Mutating a minibinder against a DUF3109 domain-containing protein

The site on this target, a DUF3109 domain-containing protein from the Patescibacteria group, consisted largely of loops, with charged, aromatic and aliphatic side chains interspersed among exposed backbone groups. The problem for a 70-residue helical minibinder was to cover that uneven surface while compensating the polar groups it took out of water. All structures and binding changes here were computed predictions, and none was measured.

Target sequence: MTKTKIPIKNVLKEVYKQKGFPTGPFNACLTCKCGQNALGAACCKYGVYIDKESYDHIIKHKKYFEKKIGIKMEEFFDKRWSKDPEYLGGKPIGTRVINKSCSFRSPSGQGCEIVSLVFKKNLPKRMIPSACRIYPITWDKGIMCLEKIKKNCVCIDKNHKTKKSIYQTQKKEIEDIFCFTNKL

Starting binder sequence: SEDEELAKKLEAAYDLWDALEKKKSPDDPEVVEVREMVEDIYRQQARIQLKKPYTKEELKEIKKFRKGLR

Backbone model:
């Protein structure tokens, strides 16, 4: 049975305190330059774990990705699935690393080809891996928290002009991915 | 090595692209040509790098860094 949402029992205070994106969730992945220059190399430098549900959406577009990146579909991923029921679909697979970046990184050095295709063709947002939709939010054993934000990360508004927290800016993505098992 | 030569070419191509975009629109044929050159070099690098196994240091960083607290 496909897991429809990831259970969360606790949200750490940091998720409510960190200032969010000025333009909304994961828009930075459309134009991210982290693989192009010294400012890059943030959240996907060594690849990402992809939900089974995201994988299933991605492989439907095999010809697009193979043409865009220039490699065969199976080469985008690790050879083995990981066992981790805390991913959509109950297991994840890692992406291969190319040029110190995720294999789905645009060959232009700007942006992610998964995110670009989803926006361009209005595809289901679950095609984008859960970890990518909510960065820098992460989760482990039912606890939602923040990854350490790299000082060279350009996704987060460092000028703090947005009044919204990361929880607020990522709220729609959080609600799609997670279910809360405790009232907080 | 071939990977190092492509990396140098890619860096030079990015510098050219950046310089052109300061003066020209993204649709300018000269900008498009350089962007396509960047993409071709990237694809060549991807094919070369996929034929090599990860180094021990790369495997260590991948296991340590890959997204999530898990």

Each variant was built on and compared with the reference, meaning the best design up to that point.

1. Applied to the starting design, Phe65 to Tyr favored binding in the prediction. In the binder's third helix, Phe65 had rested against target Cys43, Lys45, Tyr46 and Lys150, and the tyrosine kept only Tyr46 and Lys150. Nearby, binder Glu61 gained a hydrogen bond to target Tyr46, and the backbone of binder Lys67 paired with that of target Gly47, although binder Gln45 lost its hydrogen bond to target Asn99. The new hydroxyl had no evident partner, so the benefit may have come from better seating of its neighbors. This variant became the reference.

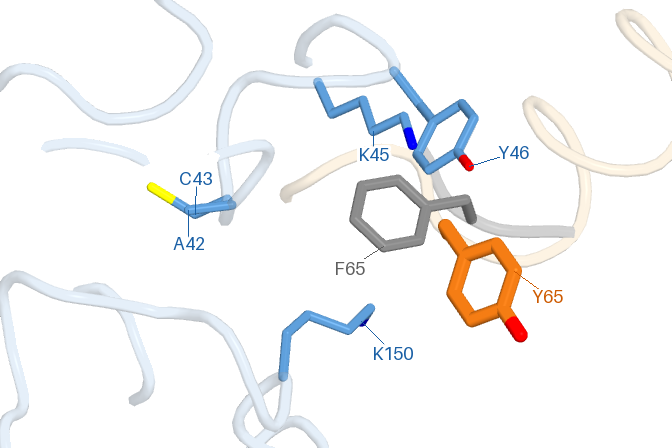
Phe65 to Tyr beside target Cys43, Lys45, Tyr46 and Lys150, with the old side chain gray, the new one orange and target residues blue. Each close-up shows one of several predicted models, with close polar atoms joined by dashes; the text counts only contacts that most of the models share.

2. The predicted grip of the Ile62 to Ala variant loosened greatly. Ile62, also in the third helix, had lain against target Tyr46 and Val97, whereas alanine only grazed Tyr46. The hydrogen bonds just gained by binder Glu61 and Lys67 disappeared too. A methyl group was probably too small to fill this hydrophobic space and steady the adjoining segment. Ile62 was retained.

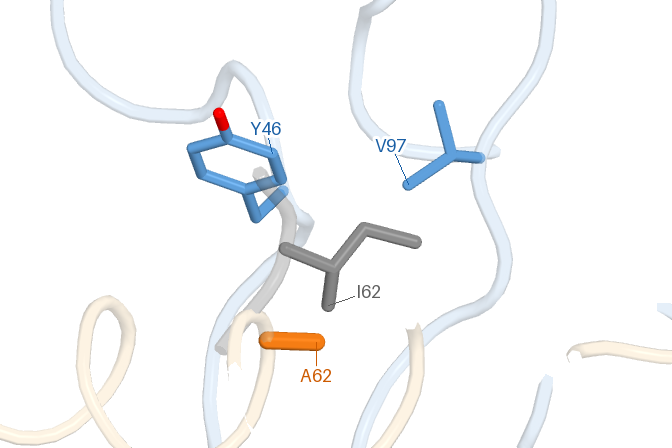
Ile62 to Ala, with target Tyr46 and Val97.

3. Glu21 to Phe, Glu39 to Ser, Arg66 to Thr and Lys67 to Glu were flagged together as probably much looser than the reference in modelled binding. In the binder's C-terminal loop, Arg66 had formed a salt bridge with target Asp78 and hydrogen bonds to the backbone of target Tyr46 and Thr95. Binder Lys67 had lain among target Cys43, Val48, Ala131, Cys132 and Tyr135. The helical Glu21 and Glu39 had only brushed target Gln110 and met target Pro107, respectively. The variant could not be placed reliably, so disruption of the loop was a plausible but unisolated cause. The set was dropped.

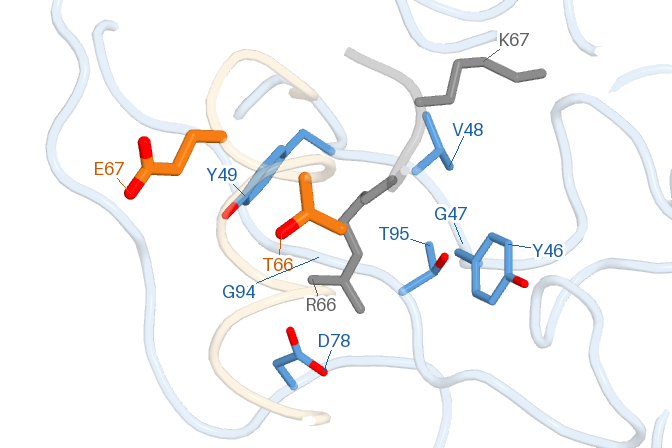
Arg66 to Thr and Lys67 to Glu, overlaid on the reference pose near target Tyr46, Val48, Tyr49, Asp78 and Thr95.

4. Applied to the reference, Arg66 to Phe disfavored predicted binding. The ring preserved this loop position's contact with target Gly47, Val48 and Tyr49, but could supply neither the salt bridge to target Asp78 nor arginine's hydrogen bonds to the target backbone. Binder Lys67 also lost part of its hold. Nonpolar contact apparently could not replace those polar interactions, and Arg66 stayed.

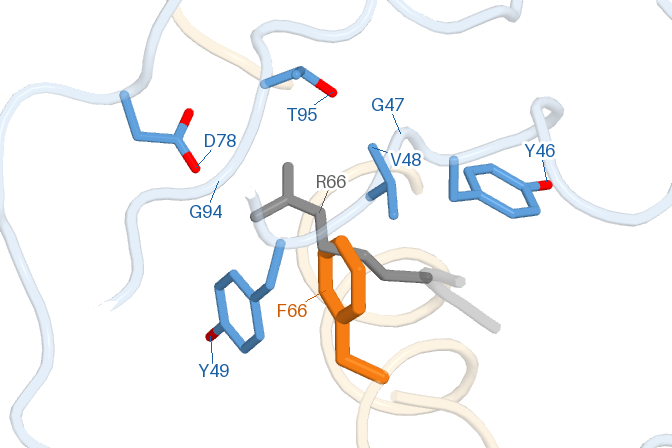
Arg66 to Phe among target Tyr46, Gly47, Val48, Tyr49, Asp78 and Thr95.

5. The modelled grip of the Arg47 to Ile variant loosened. From the second helix, Arg47 had donated a hydrogen bond to the backbone of target Gly70, which the shorter, nonpolar isoleucine scarcely reached. Losing that bond may explain the decline, though contacts also changed farther away, including the loss of binder Glu61's hydrogen bond to target Tyr46. The mutation was not kept.

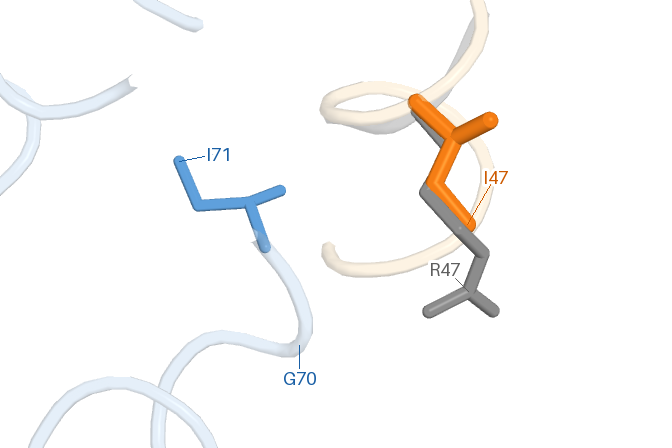
Arg47 to Ile next to target Gly70 and Ile71.

6. The combination of Glu61 to Phe, Arg66 to Thr, Lys67 to Phe and Arg70 to Met was predicted to be far looser than the reference. The binder's terminal Arg70 had formed salt bridges with target Asp84, Glu86 and Asp140 and leaned on target Tyr87 and Trp139. Methionine merely skimmed Asp84. Binder Thr66 kept only target Tyr49, Phe67 found no stable partner, and Phe61 met target Tyr46 without a hydrogen bond. The C-terminal loop seemed to have lost most of its attachment, though no single mutation could be blamed. All were discarded.

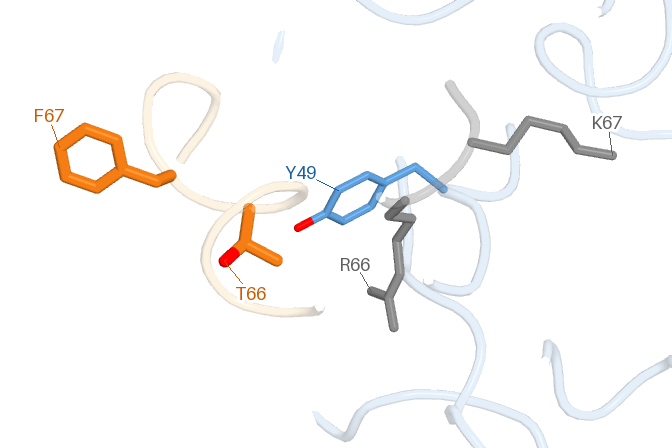
Arg66 to Thr and Lys67 to Phe near target Tyr49, with the old binder overlaid on the new pose.

7. Applied together, Gln45 to Asn, Gln49 to Tyr, Glu61 to Tyr and Arg66 to Lys were about binding-neutral in the prediction. In the second helix, Asn45 hydrogen-bonded to target Asn99, while binder Tyr49 traded glutamine's hydrogen bonds for contact with target Ile98, Asn99 and Lys100. Binder Tyr61 stayed against target Tyr46. The pose shifted, and binder Lys66 paired with target Glu147 instead of Asp78, close to the like charge of target Lys150. Gains and losses may have cancelled in this different arrangement. The reference stood.

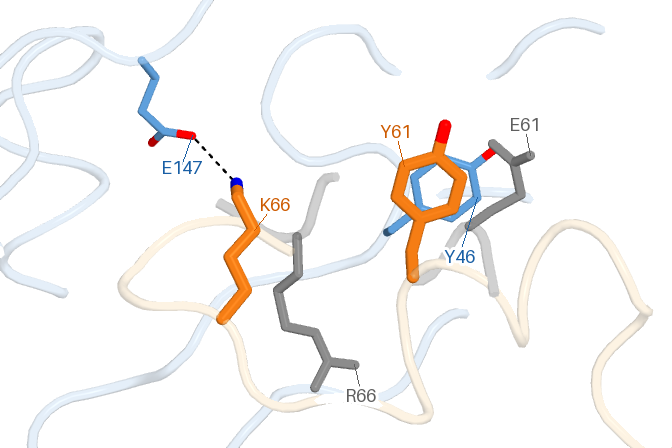
Arg66 to Lys and Glu61 to Tyr near target Tyr46 and Glu147, with the old binder overlaid on the new pose.

8. The computed grip of the Glu39 to Val variant neither tightened nor loosened appreciably. Valine sat against target Pro107 just as glutamate had, suggesting that this second-helix contact did not need a charge. Glu39 was carried forward.

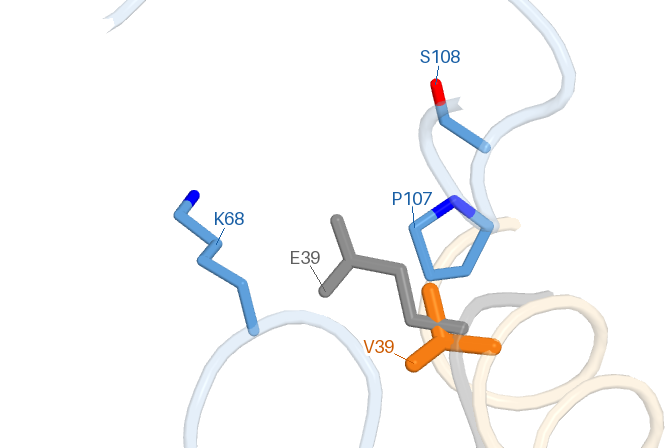
Glu39 to Val, with target Lys68, Pro107 and Ser108.

9. Arg43 to Met, Gln45 to Arg, Ala46 to Pro and Arg47 to Gln were flagged as a set expected to bind much more loosely than the reference. Binder Arg43 and Arg47 had hydrogen-bonded to the backbone of target Lys68 and Gly70, while binder Gln45 and Ala46 had sat near target Asn99. No dependable pose emerged for the variant. Removing the arginines could have been costly, as could placing proline, which lacks a backbone amide hydrogen, within the second helix. These effects could not be separated, and the set was dropped.

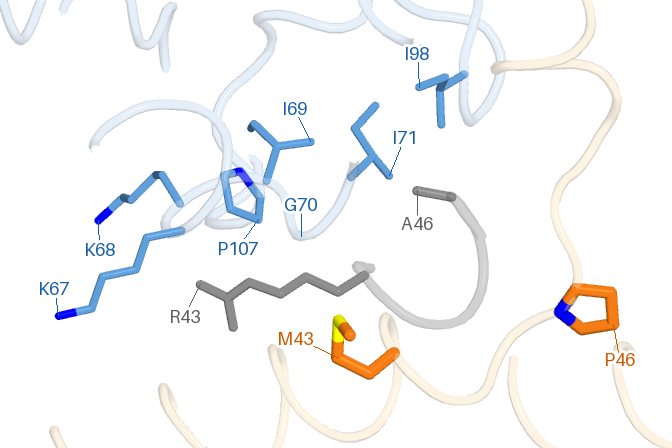
Arg43 to Met and Ala46 to Pro, overlaid on the reference pose near target Lys68, Ile69, Gly70, Ile71 and Ile98.

10. Applied to the reference, Glu11 to Asn, Tyr42 to His, Tyr54 to Gln and Lys67 to Ile favored predicted binding. His42, in the second helix, stayed against target Pro107 and added a hydrogen bond to its backbone, while its own backbone bonded to target Asn99. Binder Ile67 kept the backbone pairing with target Tyr49, though not with Gly47, and settled among target Cys43, Val48, Ala131, Tyr135 and Glu147. That largely nonpolar patch plausibly suited an uncharged side chain. Gln54, in the binder's connecting loop, still touched target Arg96 but lost tyrosine's hydrogen bonds to Arg96 and Val97. Position 11, in the first helix, had no lasting contact before or after. His42 and Ile67 were both candidates for the gain, but neither was introduced alone. The whole variant became the reference.

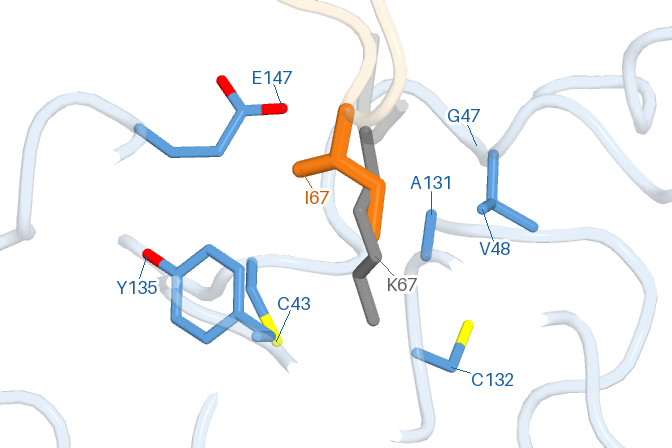
Lys67 to Ile among target Cys43, Val48, Ala131, Tyr135 and Glu147.

11. The predicted grip of the His42 to Val variant was essentially unchanged. Valine kept the contact with target Pro107 and the bond from its own backbone to target Asn99, but gave up the hydrogen bond to Pro107. That bond therefore seemed dispensable, which argued against it as the source of the preceding gain. His42 remained.

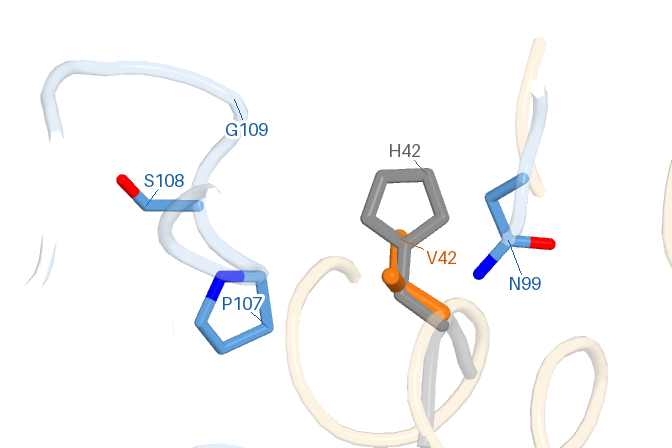
His42 to Val beside target Asn99, Pro107, Ser108 and Gly109.

12. Leu50 to Trp was flagged in the prediction as probably far looser than the reference. Leu50, late in the second helix, had fitted against target Ile71 and Glu75. Tryptophan gained a hydrogen bond to Glu75 but lost Ile71. The rigid indole may have been too bulky for that hydrophobic contact, although these modest changes did not fully explain so large a decline. Leucine was kept.

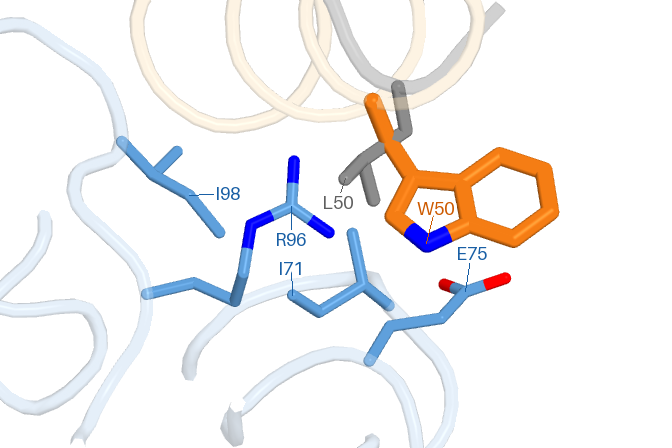
Leu50 to Trp, with target Ile71, Glu75, Arg96 and Ile98.

13. Applied to the reference, Val38 to Ile was computed to be roughly binding-neutral. Either side chain reached from the second helix to target Ser108, and the extra carbon found no new partner. The mutation was not adopted.

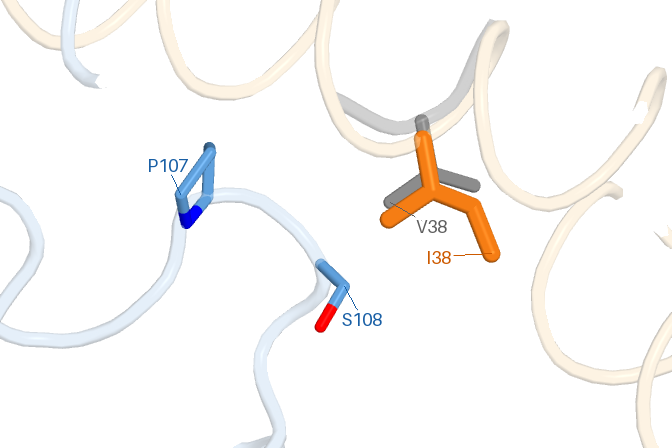
Val38 to Ile next to target Pro107 and Ser108.

14. With Arg43 to Glu, Gln54 to Tyr, Ile67 to Ala and Arg70 to Leu, the modelled grip loosened sharply. Restoring binder Tyr54 recovered a hydrogen bond to the backbone of target Val97, but Glu43, Ala67 and Leu70 made no persistent contact. The binder thus gave up its bond to the backbone of target Lys68, its fit beside target Val48 and Tyr135, and its salt bridge to target Asp84. Binder Arg66 lost contacts as well. Together these losses probably outweighed the recovered bond, and the reference stood.

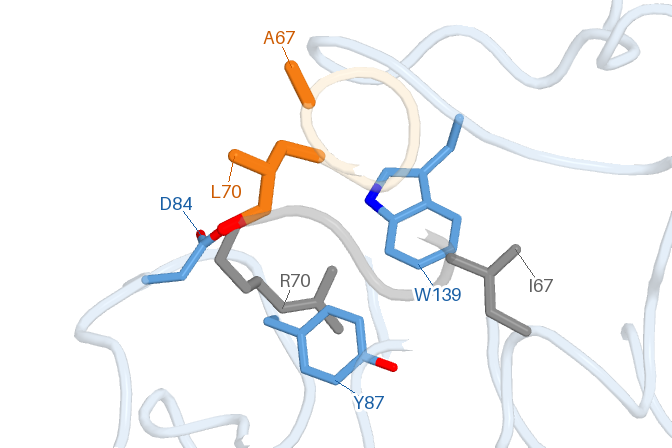
Arg70 to Leu and Ile67 to Ala, with target Asp84, Tyr87 and Trp139 and the old binder overlaid on the new pose.

15. Arg35 to Met was flagged as probably indistinguishable from the reference in predicted binding. Methionine met target Ser108 as arginine had, so the charge at this second-helix position appeared to add little. Arg35 was carried forward.

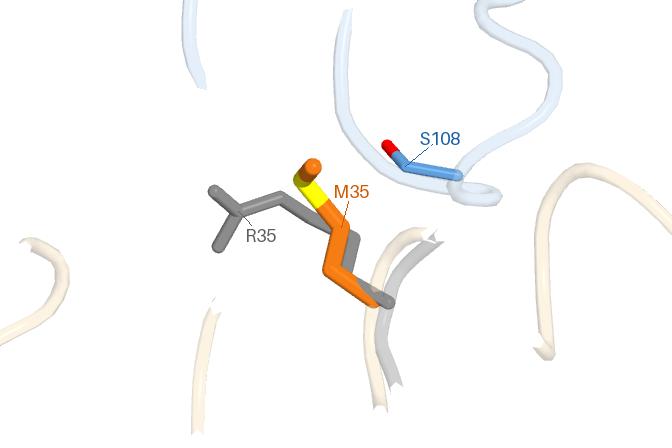
Arg35 to Met beside target Ser108.

16. Applied to the reference, Leu50 to Met left predicted binding about the same. Methionine preserved the contacts with target Ile71 and Glu75 and also reached Ile98, while binder Arg70 regained a salt bridge to target Glu86. A flexible, roughly leucine-sized chain apparently fitted where tryptophan had not, but the added contacts brought no clear benefit. Leu50 stayed.

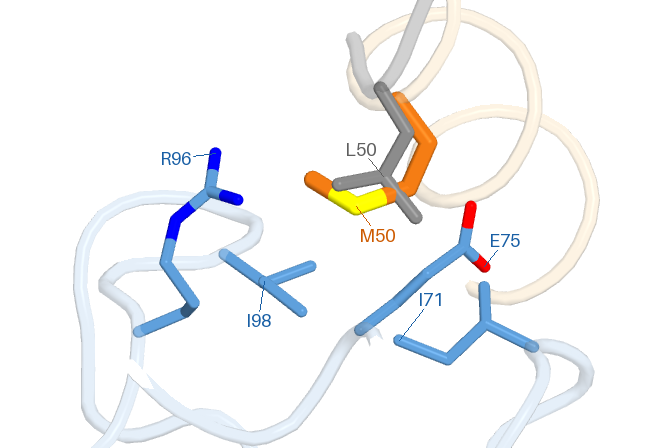
Leu50 to Met, with target Ile71, Glu75, Arg96 and Ile98.

The best design overall was variant 10, predicted to bind far better than the start and modelled with a confident interface. It carried Glu11 to Asn, Tyr42 to His, Tyr54 to Gln, Phe65 to Tyr and Lys67 to Ile.

Final binder sequence: SEDEELAKKLNAAYDLWDALEKKKSPDDPEVVEVREMVEDIHRQQARIQLKKPQTKEELKEIKKYRIGLR

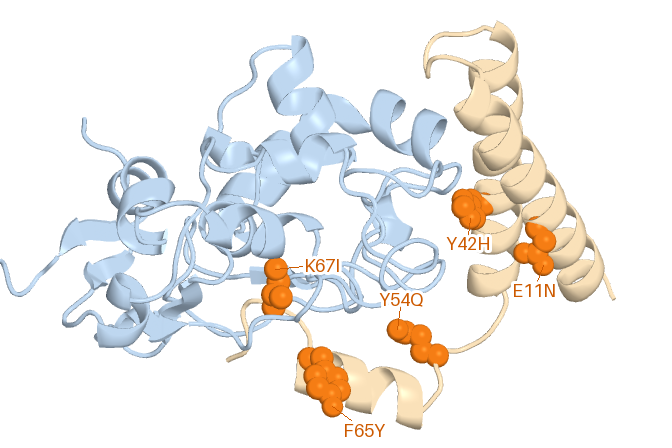
The final complex, with the target pale blue, the binder pale orange and side chains that differ from the start as orange spheres.

The predictions favored a binder that held this target through both its second helix and its third helix with the following loop. Single mutations supported tyrosine over phenylalanine at binder position 65, beside target Tyr46, and a substantial aliphatic side chain at 62, against target Val97. They also supported leucine or methionine at 50, against target Ile71, and long hydrogen-bond donors at 47 and 66, where arginines reached the target backbone and Arg66 paired with target Asp78. Lysine at 66 was tolerated in one combination with a shifted pose. Evidence from combined mutations, and therefore less certain, favored binder Arg43 by the backbone of target Lys68, Ile67 in the patch around target Val48 and Tyr135, and Arg70 at the acidic loop bearing target Asp84.

Binder positions 35, 38, 39 and 42, facing target Pro107 and Ser108, accepted the single mutations tried without improving. The changes to avoid, by these predictions, were shrinking position 62, putting a bulky ring at 50, and replacing Arg47 or Arg66 with a nonpolar residue, along with combinations that stripped the C-terminal loop of its contacts or put proline into the second helix while removing Arg43 and Arg47.